The site on the target, a DUF126 domain-containing protein from Thermoprotei, posed a problem of mixed chemistry: a binder had to cover nonpolar helical side chains while accommodating the hydroxyl groups among them and charged residues nearby. All structures and binding outcomes described here were computed, not measured.

Target sequence: MQRIVKAKIIVEGNAESELVVIRHPVSLLGEFNPNQGTILSFGVKIVVKNKIILIPSIRGSTVGSYVLYAAKENNTAPSGIIALSPDPILITGAVISNIPLYQPLEKINLEEISKYNYACLDQKNSSIVFSMNKTQI

Starting minibinder: SELEERVRRFRRRLRRLLRRDDLSREEKLRELRRLIREFLKDESEEVYERAKRKVVKVVRVYLDEGLDEEEIEEAVESVIMILGIARR

Predicted starting complex, target first:
């Protein structure tokens, strides 16, 4: 089962990996660990290194862009970011880190989308492909 | 400090550039490259090219997203500081 969603590409790039959905705004300074590539969510460390994350938004300090850049320099950054409501802090961080950043052009139900295991950021088609199974070639 | 004064001058010139209604998006980006060169005139070519790529990309994205000039200016200043370019 797949779901294809048109997206605005804010930072260009292709990515295909496991999908991690975070169902709350993320504090980059407080919850994202740039040394481990994890996001702390409700007391649980979620590995986001080399995965595509879907988040509603970020919250908190303007230094969050630096945290994302530090993760990229440490090779612990996500491979791509899907943001429902991207803000300047996230945009700046993604740009300087060369992390693809896509914004869906339709409303996304976070509970429903959490059922998918994989995502593909498809620059050619300006779209996000959510899937249950990884495509192996 | 001298660094703070240089950053302040750079921000003023950037603000004036972004407000030019007579320039297209690509013309603004071309002029931005000249502002970055002047700001970094005492730095190596490697530092200049790295900063240019990052700053131009940030400004392009902000212009495409329709963000206001103050946000663009703050984003550019943040990138300069994060890259450690103008420490002297």
């Amino acid at each position: 089962m797949q779901r294809i969603v048109k997206a605005k590409i804010i930072v260009e790039g292709n990515a295909e990996s496991e999908l991690v959905v975070i169902r709350h705004p993320v504090s980059l300074l407080g919850e994202f660990n740039p040394n481990q590539g994890t996001i702390l969510s409700f007391g649980v460390k979620i590995v986001v290194k080399n995965k595509i994350i879907l988040i509603p938004s970020i919250r908190g300090s303007t230094v969050g862009s630096y945290v994302l850049y530090a993760a990229k320099e440490n090779n612990t950054a996500p491979s791509g970011i899907i943001a429902l409501s991207p803000d300047p802090i996230l945009i700046t961080g993604a740009v300087i880190s060369n992390i693809p950043l896509y914004q869906p052009l339709e409303k996304i139900n976070l509970e429903e989308i959490s059922k998918y295991n994989y995502a593909c950021l498809d620059q050619k088609n300006s779209s996000i492909v959510f899937s249950m199974n990884k495509t192996q070639i | 400090s001298e660094l703070e004064e240089r950053v302040r001058r750079f921000r003023r010139r950037l603000r004036r550039l972004l407000r030019r209604d007579d320039l297209s998006r690509e013309e603004k980006l071309r002029e931005l490259r000249r502002l970055i060169r002047e700001f970094l005139k005492d730095e190596s070519e490697e530092v200049y090219e790295r900063a240019k790529r990052k700053v131009v990309k940030v400004v392009r994205v902000y212009l495409d997203e329709g963000l206001d000039e103050e946000e663009i200016e703050e984003a550019v200043e943040s990138v300069i500081m994060i890259l450690g370019i103008a420490r002297r």

The binder faced the site with helices 3 and 4. Each step mutated the current lead, initially the starting design.

## Step 1: Val79 to Tyr

Val79, in binder helix 4, packed against target Ile96. Predicted binding after the mutation was sharply reduced, and the variant had no reliable pose. The aromatic ring was probably too large for this position.

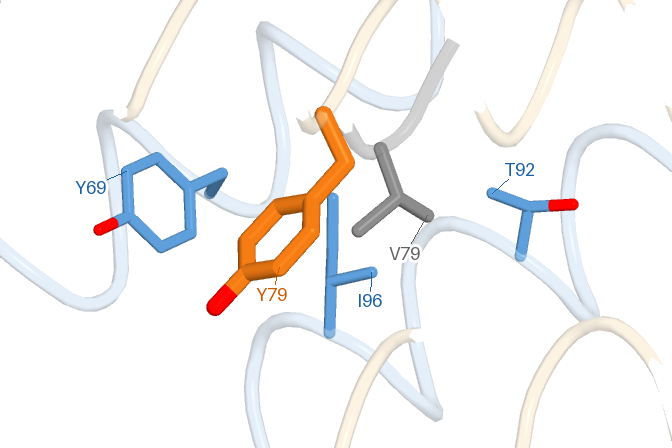
Val79 to Tyr near target Tyr69, Thr92 and Ile96, with the old side chain gray, the new one orange and target residues blue. Throughout, dashed lines are the polar contacts of just the one model drawn; the text goes by what most predictions agree on, which may be fewer bonds.

## Step 2: Glu71 to Ser

Binder Glu71, in helix 4, grazed target Pro88. Per the model, serine greatly boosted affinity, and the variant became the current lead. Ser71 made no steady target contact, so the benefit may have come from removing a long, charged side chain beside the nonpolar proline.

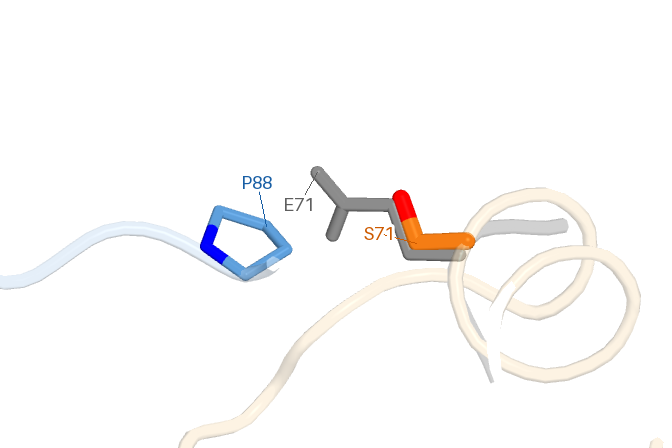
Glu71 to Ser beside target Pro88.

## Step 3: Tyr62 to Leu, Glu65 to Thr, Leu83 to Lys

In binder helix 3, Tyr62 packed against target Pro88 and Ile91 and hydrogen-bonded to Thr92 and the Pro88 backbone, while Glu65 formed a salt bridge with target Lys8 and touched Ile10. Binder Leu83, in helix 4, grazed target Tyr69. The variant was predicted to bind far worse.

Leu62 kept the packing without the hydrogen bonds, Thr65 only brushed target Lys8 and Ile91, and Lys83 had no steady partner. Binder Ile82 also lost target Ser65 and Ile96. No single mutation could be blamed.

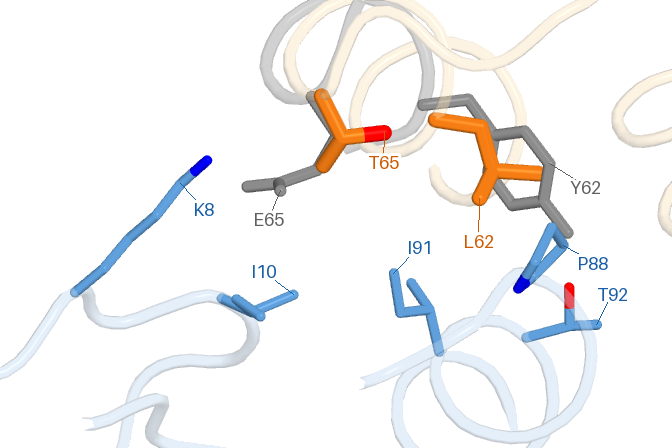
Tyr62 to Leu and Glu65 to Thr near target Lys8, Ile10, Pro88, Ile91 and Thr92.

## Step 4: Tyr62 to Leu

Binder Tyr62, with its packing and hydrogen bonds around target Pro88, was now mutated alone. Modelled binding improved, and Leu62 was carried forward. It still packed against target Pro88 and Ile91, while binder Val58 and Ala75 gained target Thr92 and binder Val61 gained target Ile91. The smaller side chain apparently let its neighbours settle closer, outweighing the lost hydrogen bonds. The loss in step 3 therefore probably involved the other mutations.

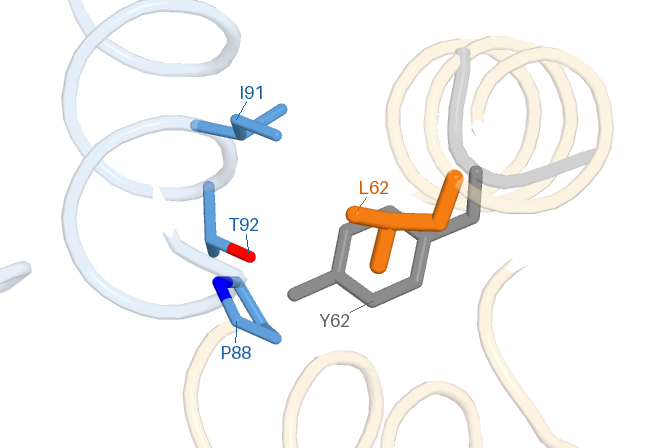
Tyr62 to Leu near target Pro88, Ile91 and Thr92.

## Step 5: Val58 to Ala

Val58, in binder helix 3, packed against target Thr92 and Val95. According to the model, alanine lowered affinity substantially. It reached only Val95, suggesting that valine's methyl branches had filled an important space.

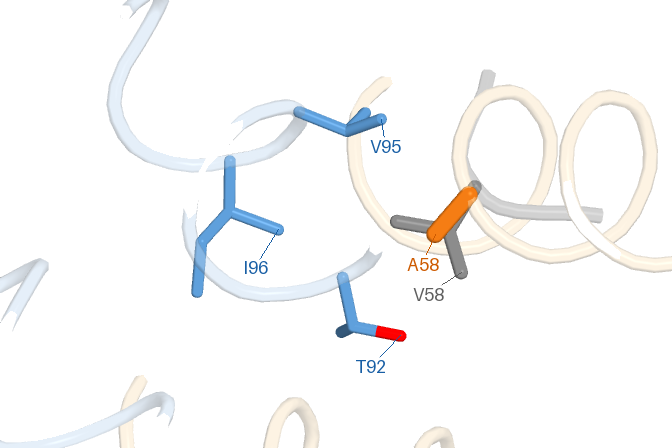
Val58 to Ala near target Thr92, Val95 and Ile96.

## Step 6: Asp68 to Ser

Asp68, in a binder loop, had no steady target contact. The variant was expected to bind about equally and was not kept. Serine also stayed clear of the target, consistent with a position outside the interface.

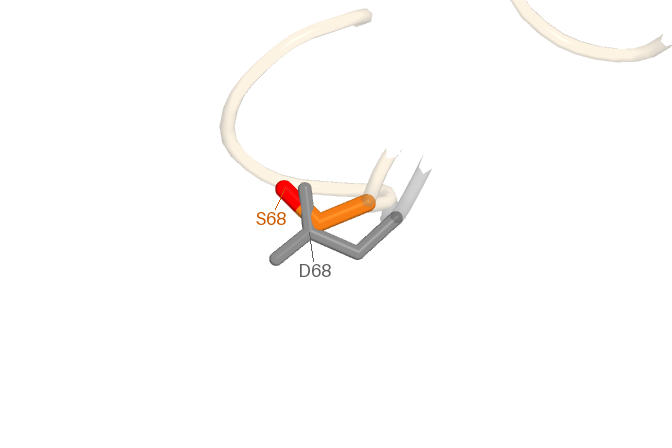
Asp68 to Ser, with no target residue close enough to draw.

## Step 7: Ala75 to Ser

Ala75, in binder helix 4, packed against target Thr92. Predicted binding was essentially unchanged, and alanine stayed. Serine retained the packing and added a hydrogen bond to Thr92, which perhaps only repaid the cost of taking its hydroxyl out of water.

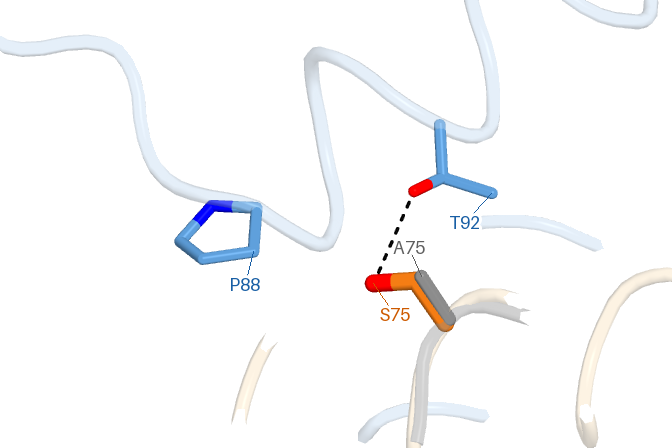
Ala75 to Ser near target Pro88 and Thr92.

## Step 8: Lys57 to Gln, Val61 to Ile, Leu83 to Val

Binder Lys57, in helix 3, formed a salt bridge with target Glu12 and packed against Val95. Binder Val61 touched target Ile91 and Val95, and binder Leu83 grazed target Tyr69. In the model, the combination greatly lowered affinity.

Gln57 kept only Val95, Ile61 kept only Ile91, and Val83 met target Ile96. Binder Lys54 traded its hydrogen bond to the target's Ile96 backbone for bonds to Asn98 and the Val95 backbone. The altered nonpolar shapes may have fitted poorly, but the mutations' effects were inseparable.

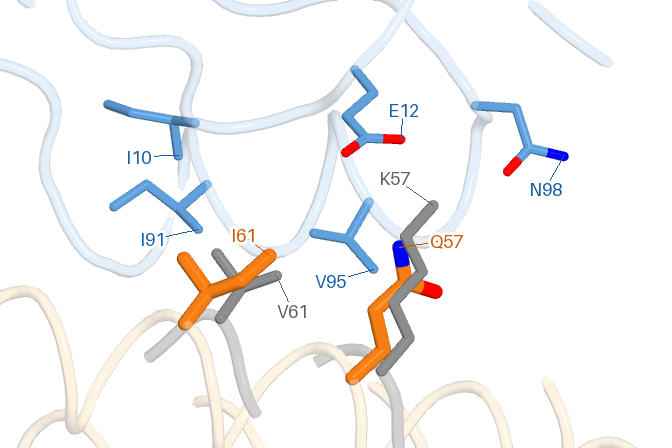
Val61 to Ile and Lys57 to Gln near target Glu12, Ile91, Val95 and Asn98.

## Step 9: Leu83 to Gln

Binder Leu83 lay in light contact with target Tyr69. The glutamine variant was predicted to bind worse. It still grazed Tyr69, so the contacts offered no explanation, although a polar amide may have suited this environment less than leucine did.

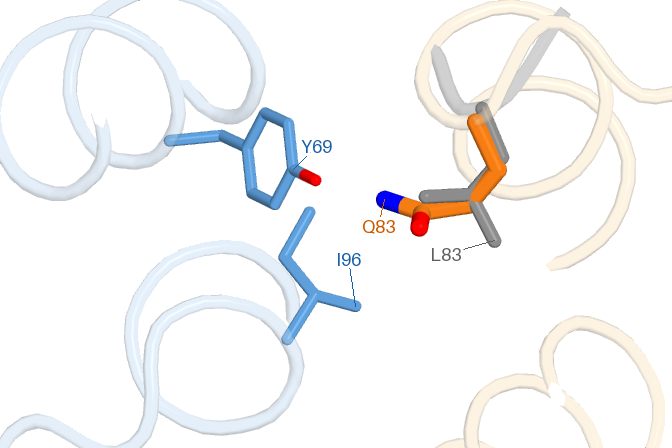
Leu83 to Gln near target Tyr69 and Ile96.

## Step 10: Arg50 to Glu, Leu62 to Ser, Glu65 to Gln

In binder helix 3, Arg50 brushed target Tyr69, Leu62 packed against target Pro88 and Ile91, and Glu65 engaged target Lys8 and Ile10. Computed binding was reduced.

Glu50 and Ser62 made no steady contacts, while Gln65 hydrogen-bonded to target Lys8 and packed against Ile10 and Ile91. Binder Val61 lost target Ile91. Reduced nonpolar coverage around Pro88 and Ile91 was a plausible, though unisolated, cause.

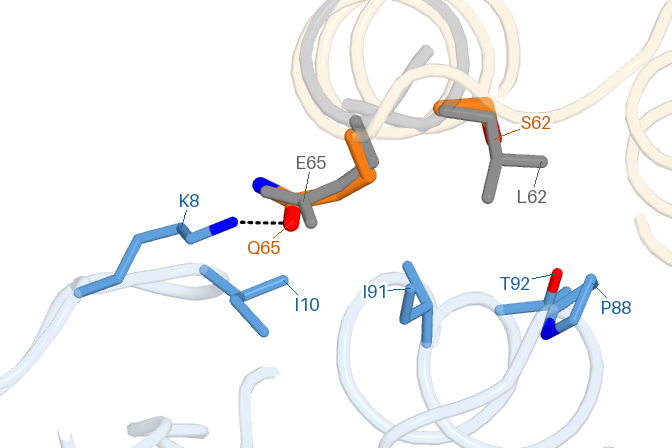
Glu65 to Gln and Leu62 to Ser near target Lys8, Ile10, Pro88 and Ile91.

## Step 11: Val55 to Ala, Lys57 to Gln, Glu65 to Arg

In binder helix 3, Val55 had no steady target contact, while Lys57 and Glu65 formed salt bridges with target Glu12 and Lys8 and packed against Val95 and Ile10, respectively. Per the model, the mutations boosted affinity, and all three entered the current lead.

Ala55 remained out of contact, Gln57 kept target Val95, and Arg65 packed against target Ile91 and hydrogen-bonded to Gln103. Binder Lys54 shifted as in step 8 and also packed against target Val95, which binder Val61 no longer touched. The salt bridges thus appeared dispensable. Arginine's reach may have helped, but no mutation could be credited alone.

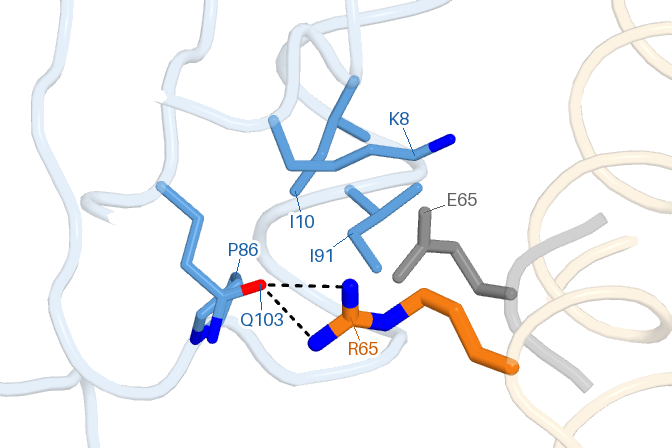
Glu65 to Arg near target Lys8, Ile10, Ile91 and Gln103.

## Step 12: Ser78 to Thr

Ser78, in binder helix 4, grazed target Thr62 and Thr92. The variant was predicted to bind about equally and was set aside. Threonine packed against target Tyr66 and Thr92, but binder Lys54, Val58 and Ile82 lost some packing, so gains and losses may have cancelled.

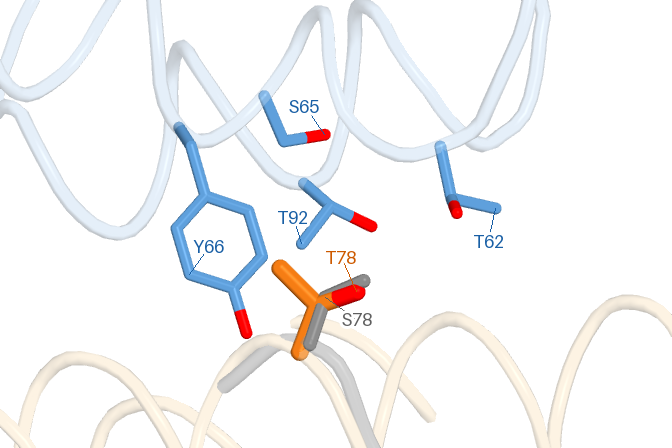
Ser78 to Thr near target Thr62, Ser65, Tyr66 and Thr92.

## Step 13: Glu74 to Asp

Glu74, in binder helix 4, rested against target Thr62. Modelled binding was about the same, and glutamate stayed. The shorter aspartate lost the contact, which had probably contributed little.

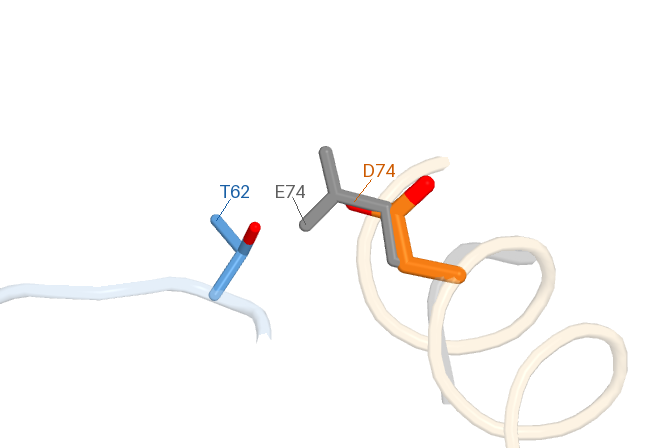
Glu74 to Asp beside target Thr62.

## Step 14: Gly84 to Ile

Gly84, in binder helix 4, had no steady target contact. The model indicated a large drop in affinity. Isoleucine made no contact either, but binder Leu83 lost target Tyr69 and Ile96, and binder Ser71 lost the contact it had by then with target Pro88. The added bulk may have displaced the helix.

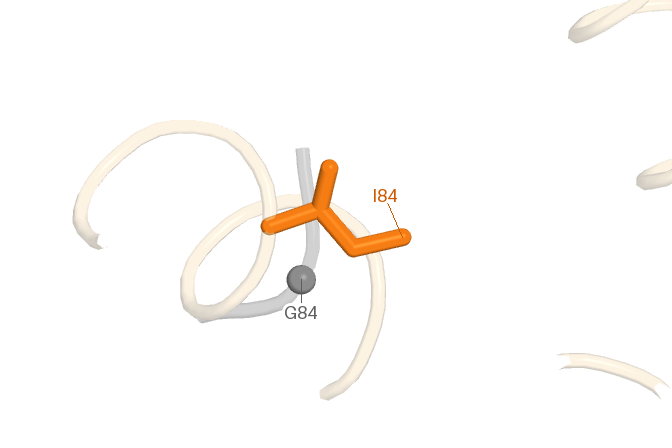
Gly84 to Ile, with no target residue close enough to draw.

## Step 15: Glu49 to Arg

Glu49, in binder helix 3, had no steady partner on the target. The variant was expected to bind about as well and was not kept. Arginine found no partner either, which probably explained why reversing the charge mattered little.

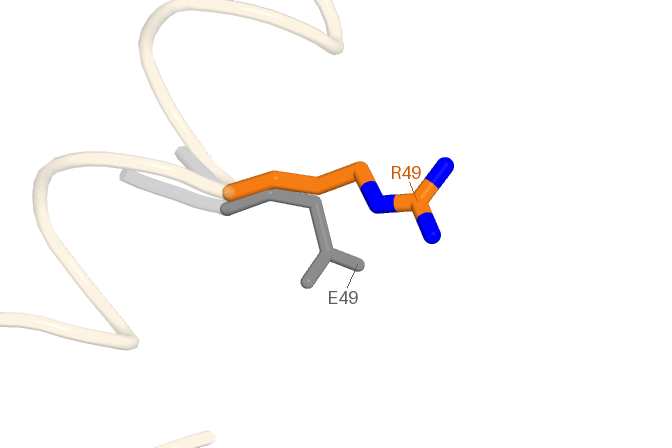
Glu49 to Arg, with no target residue near enough to show.

## Step 16: Leu67 to Lys, Ser71 to Glu, Ile82 to Leu

Binder Leu67, in a loop, and Ser71 both packed against target Pro88. Binder Ile82, in helix 4, touched target Ser65, Tyr66, Tyr69 and Ile96. Predicted binding fell.

Lys67 and Glu71 still touched Pro88, while Leu82 retained only the tyrosines. Both the charges beside the proline and the poorer fit at position 82 could have contributed, and step 2 had already disfavored Glu71.

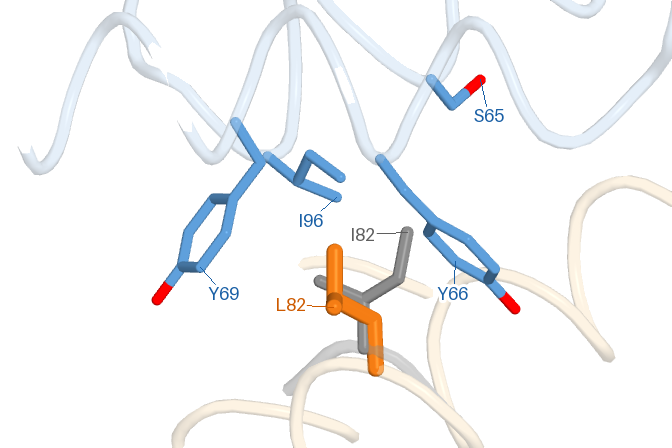
Ile82 to Leu near target Ser65, Tyr66, Tyr69 and Ile96.

## Step 17: Ser71 to Tyr

Binder Ser71 lay against target Pro88. Per the model, tyrosine lowered affinity, although it kept that contact. Together with the glutamate results, this suggested that the position suited a small side chain.

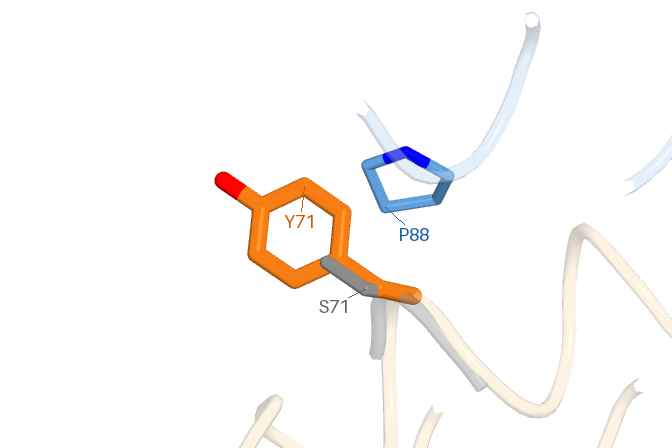
Ser71 to Tyr beside target Pro88.

## Final design and site preferences

The best design was the lead from step 11, carrying Val55 to Ala, Lys57 to Gln, Tyr62 to Leu, Glu65 to Arg and Glu71 to Ser. It had a confidently modelled interface and was predicted to bind far better than the start.

Final sequence: SELEERVRRFRRRLRRLLRRDDLSREEKLRELRRLIREFLKDESEEVYERAKRKAVQVVRVLLDRGLDEESIEEAVESVIMILGIARR

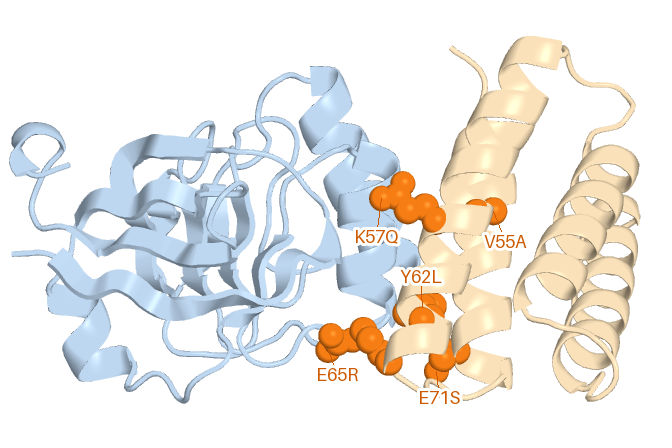
The final complex, with the target pale blue, the binder pale orange and side chains that differ from the start as orange spheres.

The predictions favored closely fitted aliphatic side chains on the binder: Val58 against target Thr92 and Val95, Leu62 against target Pro88 and Ile91, Val79 against target Ile96, and Leu83 near target Tyr69. Binder Val61 and Ile82 also carried packing, but were changed only in combinations. A small residue suited binder position 71. Binder Lys54 and Arg65 supplied hydrogen bonds around target Asn98 and Gln103, although their individual value was not isolated.

The predictions disfavored bulk at binder positions 71, 79 and 84, a smaller residue at 58 and a polar one at 83. Overall, fit over the target's nonpolar residues appeared to matter more than salt bridges or extra hydrogen bonds.